The target was a bacterial antibiotic biosynthesis monooxygenase.

Target sequence: MDIYHVWCNLKPGVDDTEFADSAHAYLQHLCEEGSLANYRLTRRKLGLGHPNLPEWNILLEFEDMTQMDQAFSSVASRADPVESFHYAVNSKVQDVFFALYRDFPDAFRERGEERF

Starting nanobody, numbered sequentially along the chain: QVQLVETGGGLVQPGGSLRLSCTASGFTITDYWMRWVRQAPGKGLEWLSGIYGERGDTTYADSVKGRFTISRDNAKNTLYLQMNSLQPDDTAVYFCAAMALIFFGDPSPDDELQYWGQGTQVTVSS

Co-folded model of the target and the binder:
Amino acid sequence: MDIYHVWCNLKPGVDDTEFADSAHAYLQHLCEEGSLANYRLTRRKLGLGHPNLPEWNILLEFEDMTQMDQAFSSVASRADPVESFHYAVNSKVQDVFFALYRDFPDAFRERGEERF
Amino acid sequence: QVQLVETGGGLVQPGGSLRLSCTASGFTITDYWMRWVRQAPGKGLEWLSGIYGERGDTTYADSVKGRFTISRDNAKNTLYLQMNSLQPDDTAVYFCAAMALIFFGDPSPDDELQYWGQGTQVTVSS
């Protein structure tokens, strides 16, 4: 699977449960339309971790890069209902950064053939 | 106005090579996830390769790994796809596309989040 990791903080004054409800609604909608295989919404516990990591870590699991591209294209179209779901989350967060990971080992791991 | 223009498509024999170019105007390609996507006759869109960020981190679909190479020239605001060892199954319209990676964030309401070129035809036939 291809796994898109998101880290973010909430904007000042944003209610954490309201953010979580909005994030679940958004990500569950993407799962229902077939654009996302699975997700996890997680929050840093006890402040344990590297000081540069934001409080929230969200994992987006895609079956492949085509599914990921379709999901991002859907959000980027600014068409409802995805736009309304995205705005409800996007308007609440700050300090966002991300990284793309994939499962390892994978079926295509060969000497000198791996490309990222 | 924003524009992506693909060039370099055409007819090639099996085992041949082509280099596609995509020149962007109206935006800076290093600010976007730049990618190549193709559509074979009667098929859906297939993501092939992408390049992101100032470092130019590259990714490839397994179907083109080792045969295709994505690159860019930031001074010319141009994206490239070098395609080697072409086979009839590579016959498609090839699109250059740009996308903002904004699942979470606060983009300007007026910003366009994606741009697409018109596509260039690649035909691999003996």

Every structure and outcome described here was predicted by computation, and none was measured.

## Trial 1: G105E

Gly105, in the binder's CDR3, made a backbone hydrogen bond to target Asn90. With G105E in place, predicted binding rose, and the variant became the current lead. Glu105 packed against target Val96, which probably gave the loop a surface contact that glycine could not supply. The gain came even though binder Arg35 lost its hydrogen bond to target Ser73, and binder Asp106 let go of target Lys11 and its backbone bond to Asn90.

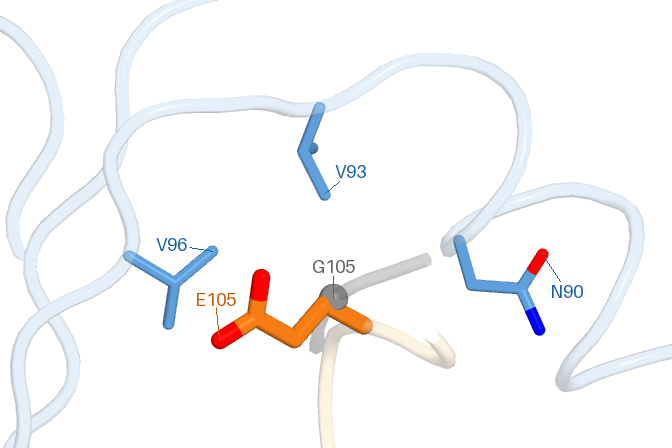
G105E beside target Asn90, Val93 and Val96, with the old residue in gray, the new side chain in orange and the target's residues in blue. In every panel, a dashed line is a polar contact in that particular model; only those that persist from model to model count as bonds in the text.

## Trial 2: Y52G + I102V + D111E

Tyr52 in CDR2 lay against target Phe98, while Ile102 and Asp111 in CDR3 made backbone hydrogen bonds to target His86 and Arg78, respectively. The variant was predicted to bind far less tightly than the current lead and was dropped. It could not be placed reliably on the target, so contacts offered no explanation. Replacing an aromatic ring with glycine was the most drastic change, but any of the three could have contributed.

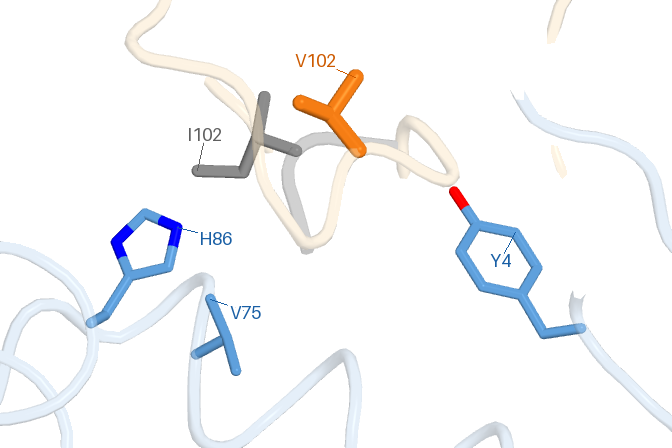
I102V with target Tyr4, Val75 and His86.

## Trial 3: F103M + D106S

In CDR3, Phe103 occupied a hydrophobic pocket lined by target Tyr26, Leu30, Leu60, Ala71, Phe72 and Val75. Binder Asp106 formed a salt bridge with target Arg78 and rested on Asn90. For this variant, predicted affinity rose, and both changes were carried forward.

Met103 kept the backbone hydrogen bonds to target Tyr26 and His86 and packed against Tyr4, Leu60, Ala71, Phe72 and Val75. Ser106 gave up the salt bridge but stayed on target Asn90. Binder Arg35 regained its hydrogen bond to target Ser73 as binder Gln114 lost its own. Flexible methionine may have fitted the pocket more comfortably than a rigid ring, though this trial could not separate the two changes.

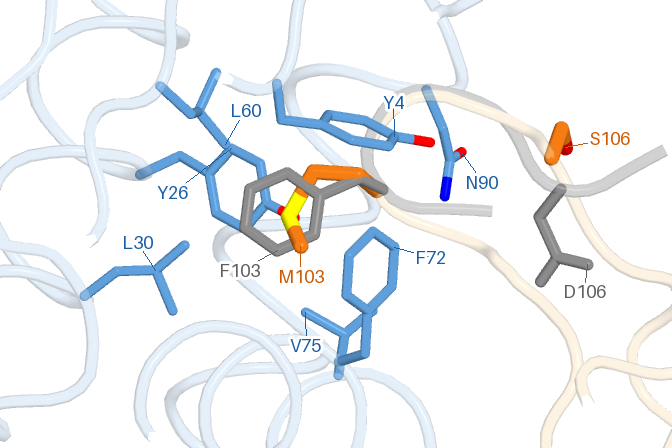
F103M + D106S among target Tyr4, Tyr26, Leu60, Phe72, Val75 and Asn90.

## Trial 4: P107V + P109N + L113N

The CDR3 prolines 107 and 109 only grazed the target around Arg78, whereas binder Leu113 packed against target Ala76 and Arg78. With these changes in place, modelled binding fell sharply, and the current lead stood.

Val107 remained a glancing contact, Asn109 found no lasting partner, and Asn113 held only target Ala76. Binder Met103, Glu105 and Ser106 also lost contacts. Removing two prolines may have loosened the loop, and the polar asparagine may have been a poor substitute for leucine.

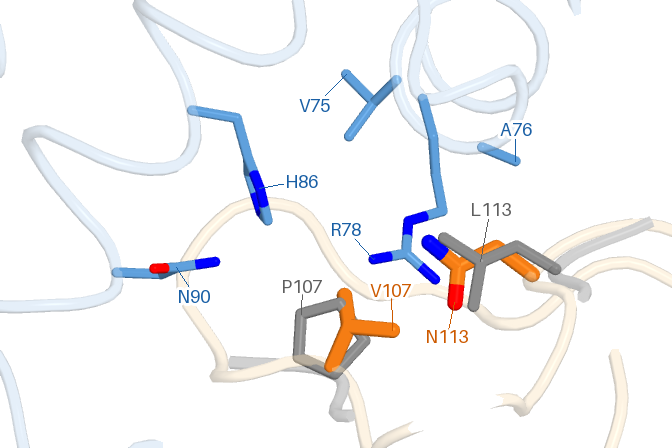
L113N and P107V near target Ala76, Arg78, His86 and Asn90.

## Trial 5: T59Q + D111P

Thr59 in CDR2 brushed target Met65, and Asp111 in CDR3 made a backbone hydrogen bond to target Arg78. The variant was expected to bind about as tightly as the current lead and was not adopted. Neither new residue engaged the target consistently, which suggested that the old contacts contributed little, unless opposing effects cancelled.

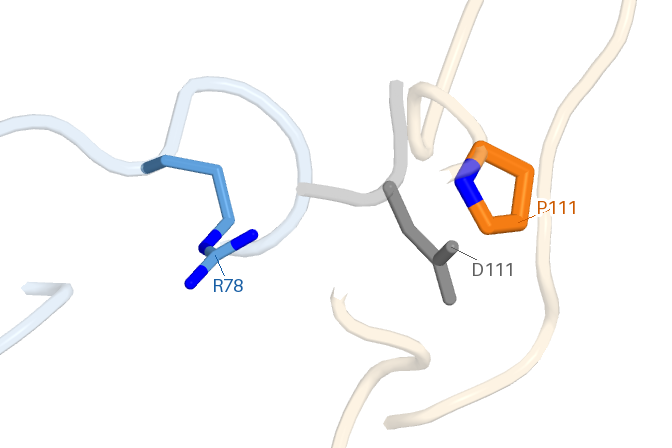
D111P beside target Arg78.

## Trial 6: F104Y

Phe104 in CDR3 sat among target Val6, Tyr26, Leu27, Ile58 and Val89. For the F104Y variant, predicted affinity fell steeply, so phenylalanine stayed. No dependable binding pose emerged. Since tyrosine adds only a hydroxyl, the likely reason was that this hydrophobic pocket lacked either the room or a hydrogen-bonding partner for it.

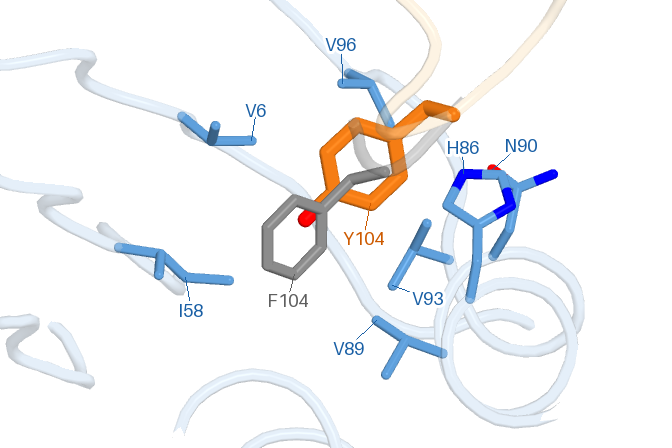
F104Y with target Val6, Ile58, His86, Val89 and Val96.

## Trial 7: Y52F + T59Q + D110N

In the current lead, CDR2 residues Tyr52 and Thr59 only skimmed target Phe98 and Met65, respectively, and Asp110 in CDR3 had no regular partner. With these changes in place, computed binding rose, and all three were kept.

Phe52 packed against target Phe98, and binder Ile102 gained packing on target His86. Neither Gln59 nor Asn110 held a contact. The closer meeting of aromatic rings made Y52F the most plausible contributor, although it was not tested alone.

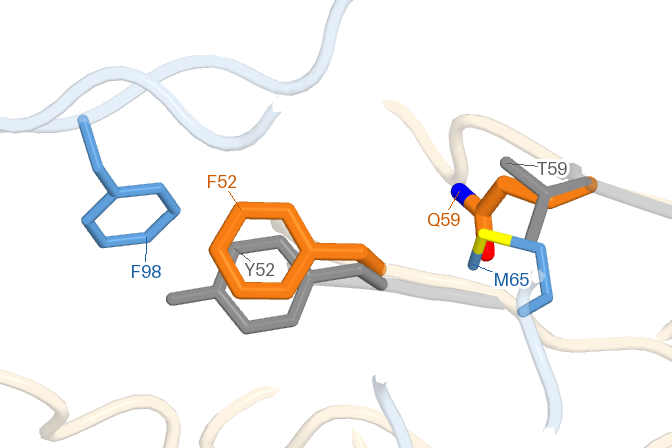
Y52F + T59Q with target Met65 and Phe98.

## Trial 8: M103F

This change returned phenylalanine to the CDR3 position where Met103 touched target Tyr26, Leu60, Ala71 and Phe72. Taken alone, M103F was predicted to weaken binding relative to the current lead, and methionine was retained.

The ring added contacts with target Leu30 and Val75, but neighbouring binder Ile102 lost its packing and backbone hydrogen bond with target His86. The bulkier residue may have filled the pocket at the expense of the loop's fit. This also supported a contribution from F103M in trial 3.

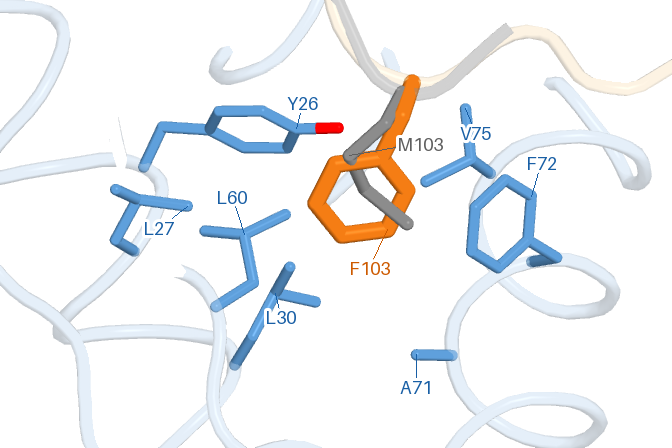
M103F among target Tyr26, Leu30, Leu60, Ala71, Phe72 and Val75.

## Trial 9: S106L

Ser106 in CDR3 rested against target Asn90. For the S106L variant, modelled affinity fell, and the change was set aside. Leu106 kept that contact and reached target Tyr87, while binder Met103 picked up target Val75, so the contacts did not explain the loss. Perhaps a large hydrophobic group was poorly suited to a site beside a polar amide.

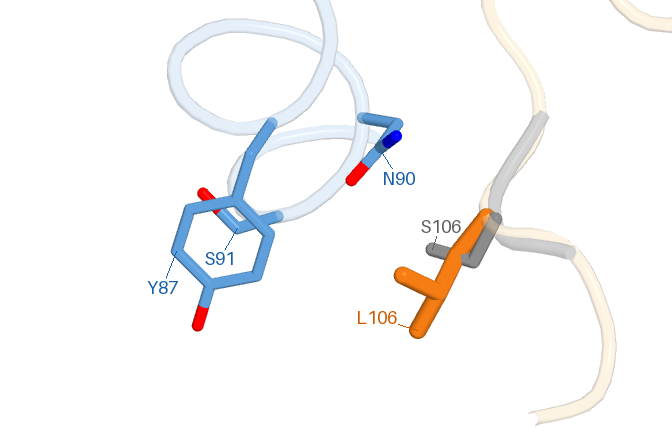
S106L near target Tyr87, Asn90 and Ser91.

## Trial 10: S106L + L113Q + Q114E

Here the replacement of Ser106, beside target Asn90, came with changes to CDR3 residues Leu113 and Gln114. Both lay on target Ala76, and the leucine also touched Arg78. With all three in place, predicted binding fell a long way, and none was kept.

Leu106 and Glu114 held the old contacts, but Gln113 lost target Arg78. Farther away, new contacts formed with target Met65 and Asp69, while packing on Met68 and Phe98 and a backbone hydrogen bond to Thr66 disappeared, suggesting that the binder had shifted. As in trial 4, a polar residue at binder position 113 accompanied a large loss, though neither trial isolated it.

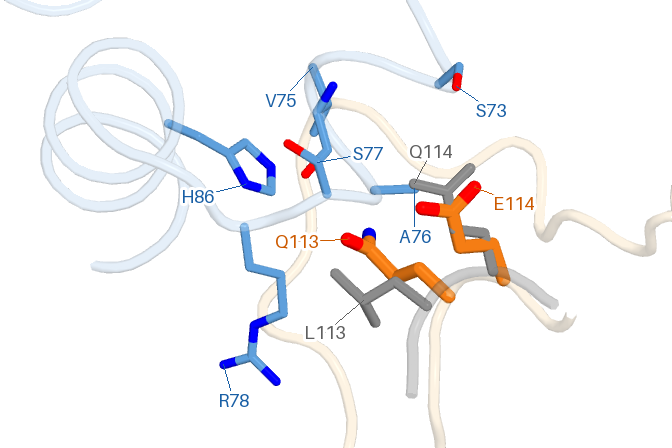
L113Q + Q114E with target Ser73, Ala76, Ser77 and Arg78.

## Trial 11: E105S

Glu105 in CDR3 packed against target Val96 and made a backbone hydrogen bond to His86. Taken alone, E105S was expected to leave binding weaker than in the current lead, so glutamate stayed.

Ser105 preserved the backbone bond but no longer reached target Val96, and binder Ser106 slipped off target Asn90. Binder residues 102 to 104 gained some packing, apparently without compensating. Together with trial 1, this suggested that glutamate's reach helped seat the loop.

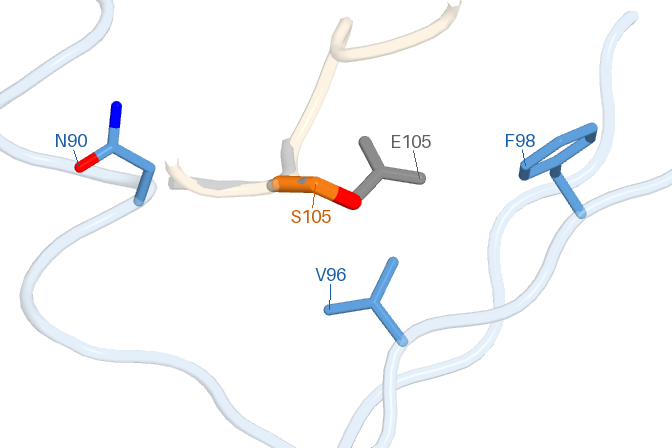
E105S beside target Asn90, Val96 and Phe98.

## Trial 12: R35H + F104V

Arg35 in CDR1 formed a salt bridge with target Asp69 and a hydrogen bond to Ser73, while Phe104 in CDR3 filled the pocket around target Val6, Ile58 and Val89. For this variant, computed affinity fell far below that of the current lead, which was retained. The model gave no trustworthy pose. Histidine, shorter and mostly neutral, probably could not maintain the salt bridge, and valine would leave much of the pocket empty. Either could have caused the loss.

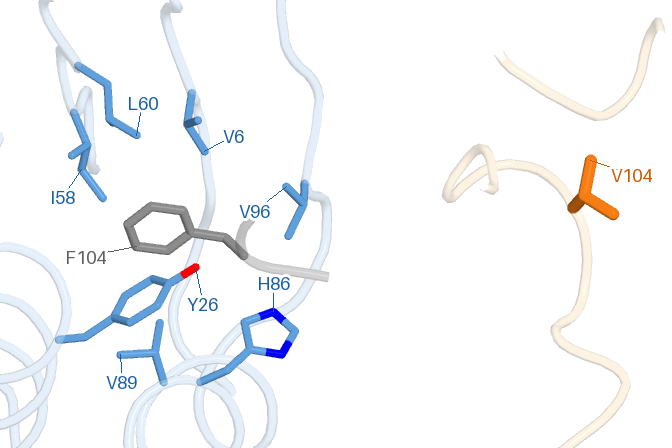
F104V, with the variant laid onto the earlier design's pose, among target Val6, Tyr26, Ile58, Leu60 and Val89.

## Trial 13: P107V + N110D

Pro107 in CDR3 lightly touched target Arg78, His86 and Asn90, and binder Asn110 had no persistent contact. With P107V + N110D in place, predicted binding rose, and this variant became the current lead.

Val107 packed against target Arg78 and His86, while the restored Asp110 remained unengaged. Binder Ser108 gained a backbone hydrogen bond to target Arg78 and binder Met103 reached target Val75, although binder Ile102 lost its hold on target His86. Valine was the likelier source of the gain. It had not packed this way in trial 4, perhaps because the accompanying changes disturbed the loop.

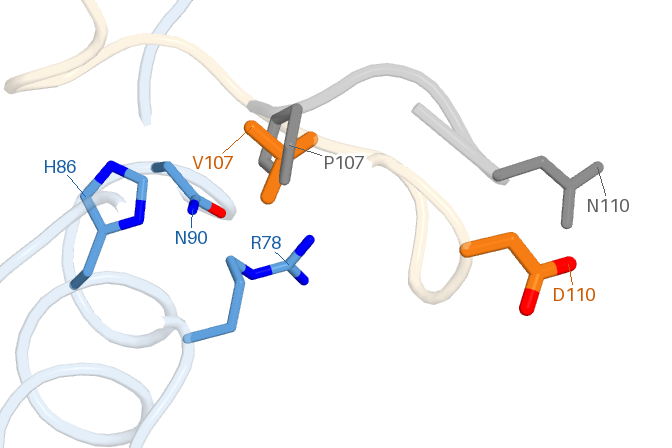
P107V + N110D with target Arg78, His86 and Asn90.

## Trial 14: T58I + V107W

Thr58 in CDR2 grazed target Phe116, and Val107 in CDR3 lay against target Arg78 and His86. The variant was predicted to bind much less tightly than the current lead and was discarded.

Ile58 made no stable contact. Trp107 kept valine's partners and extended to target Val75 and Glu83, but binder Glu105 lost its backbone hydrogen bond to target His86. The large indole may have displaced the loop, though a cost from T58I could not be excluded.

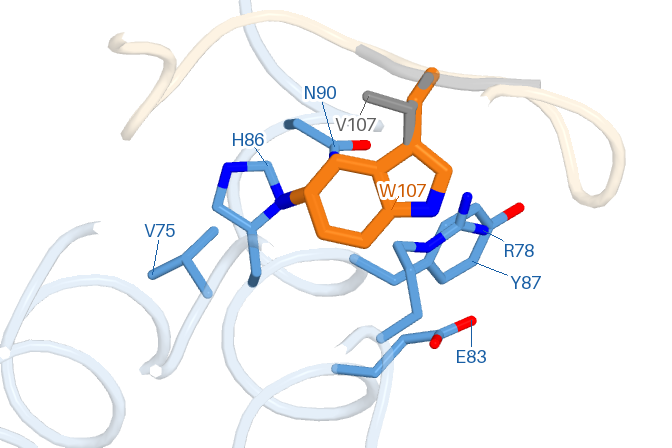
V107W among target Val75, Arg78, Glu83 and His86.

## Trial 15: M99L + M103I + E105S

In CDR3, Met99 spanned target Phe72, Ser73 and Ala76, binder Met103 occupied its hydrophobic pocket, and binder Glu105 engaged target His86 and Val96. For this variant, modelled affinity fell heavily, leaving the current lead unchanged.

Leu99 held only target Phe72, and Ile103 traded packing on target Tyr26 for Tyr4. Ser105 did touch target Val96 this time, but its backbone bond moved to Asn90, and binder Val107 lost target Arg78. E105S had already been unfavorable alone, and replacing the methionines with shorter, branched side chains may have added to the cost.

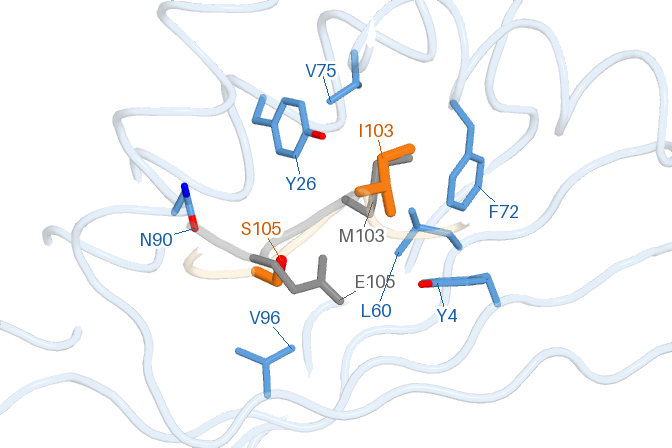
M103I + E105S with target Tyr4, Tyr26, Phe72, Asn90 and Val96.

## Trial 16: E105R + S106D + V107T

The CDR3 stretch of Glu105, Ser106 and Val107 lay across target Val96, Asn90, His86 and Arg78. With all three changed, predicted binding fell sharply, and the variant was not kept.

Arg105 left target Val96 and switched its backbone bond from His86 to Asn90. Asp106 formed a salt bridge with target Lys11, Thr107 made only faint contact, and binder Met103 lost packing on target Tyr26 and Ala71. The loop appeared to have exchanged close packing for polar contacts that were worth less.

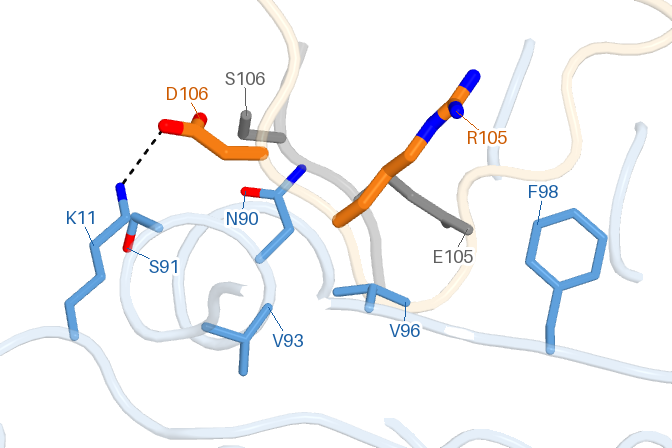
E105R + S106D near target Lys11, Asn90, Val93 and Val96.

## What the target favored

The best design was the one from trial 13. It differed from the start by Y52F + T59Q + F103M + G105E + D106S + P107V and was predicted to bind far more tightly, with a confidently modelled interface.

Final sequence: QVQLVETGGGLVQPGGSLRLSCTASGFTITDYWMRWVRQAPGKGLEWLSGIFGERGDTQYADSVKGRFTISRDNAKNTLYLQMNSLQPDDTAVYFCAAMALIMFESVSPDDELQYWGQGTQVTVSS

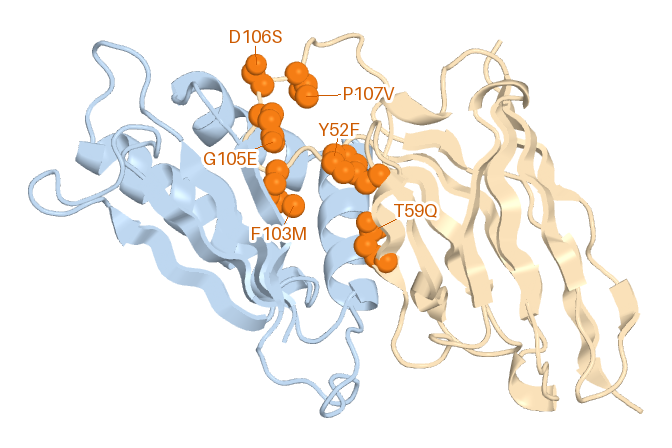
The whole final complex, with the target in pale blue, the binder in pale orange and the side chains that differ from the start as orange spheres.

The predictions favored a hydrophobic CDR3 core of closely matched shape: phenylalanine at 104 among target Val6, Ile58 and Val89, and flexible methionine at 103 against target Leu60 and Phe72. Beside that core they preferred glutamate at 105 on target Val96, a small serine at 106 on target Asn90 and, probably, a compact valine at 107 against target Arg78 and His86.

The evidence was less direct for binder Phe52 on target Phe98, binder Met99 and Leu113 around target Ala76, and the salt bridge from binder Arg35 to target Asp69, since these positions were changed only in combination. Binder Trp33 and Trp47 covered target Met65, and binder Leu101 touched target Phe72 and Phe98, but none of them was varied.

The predictions argued against tyrosine at binder position 104, phenylalanine at 103, glycine or serine at 105 and leucine at 106, and more tentatively against tryptophan at 107 and polar residues at 113. Larger side chains repeatedly touched more of the target while predicted binding fell, so the favored residues seemed to be those that filled their own sites and left the rest of the loop well seated.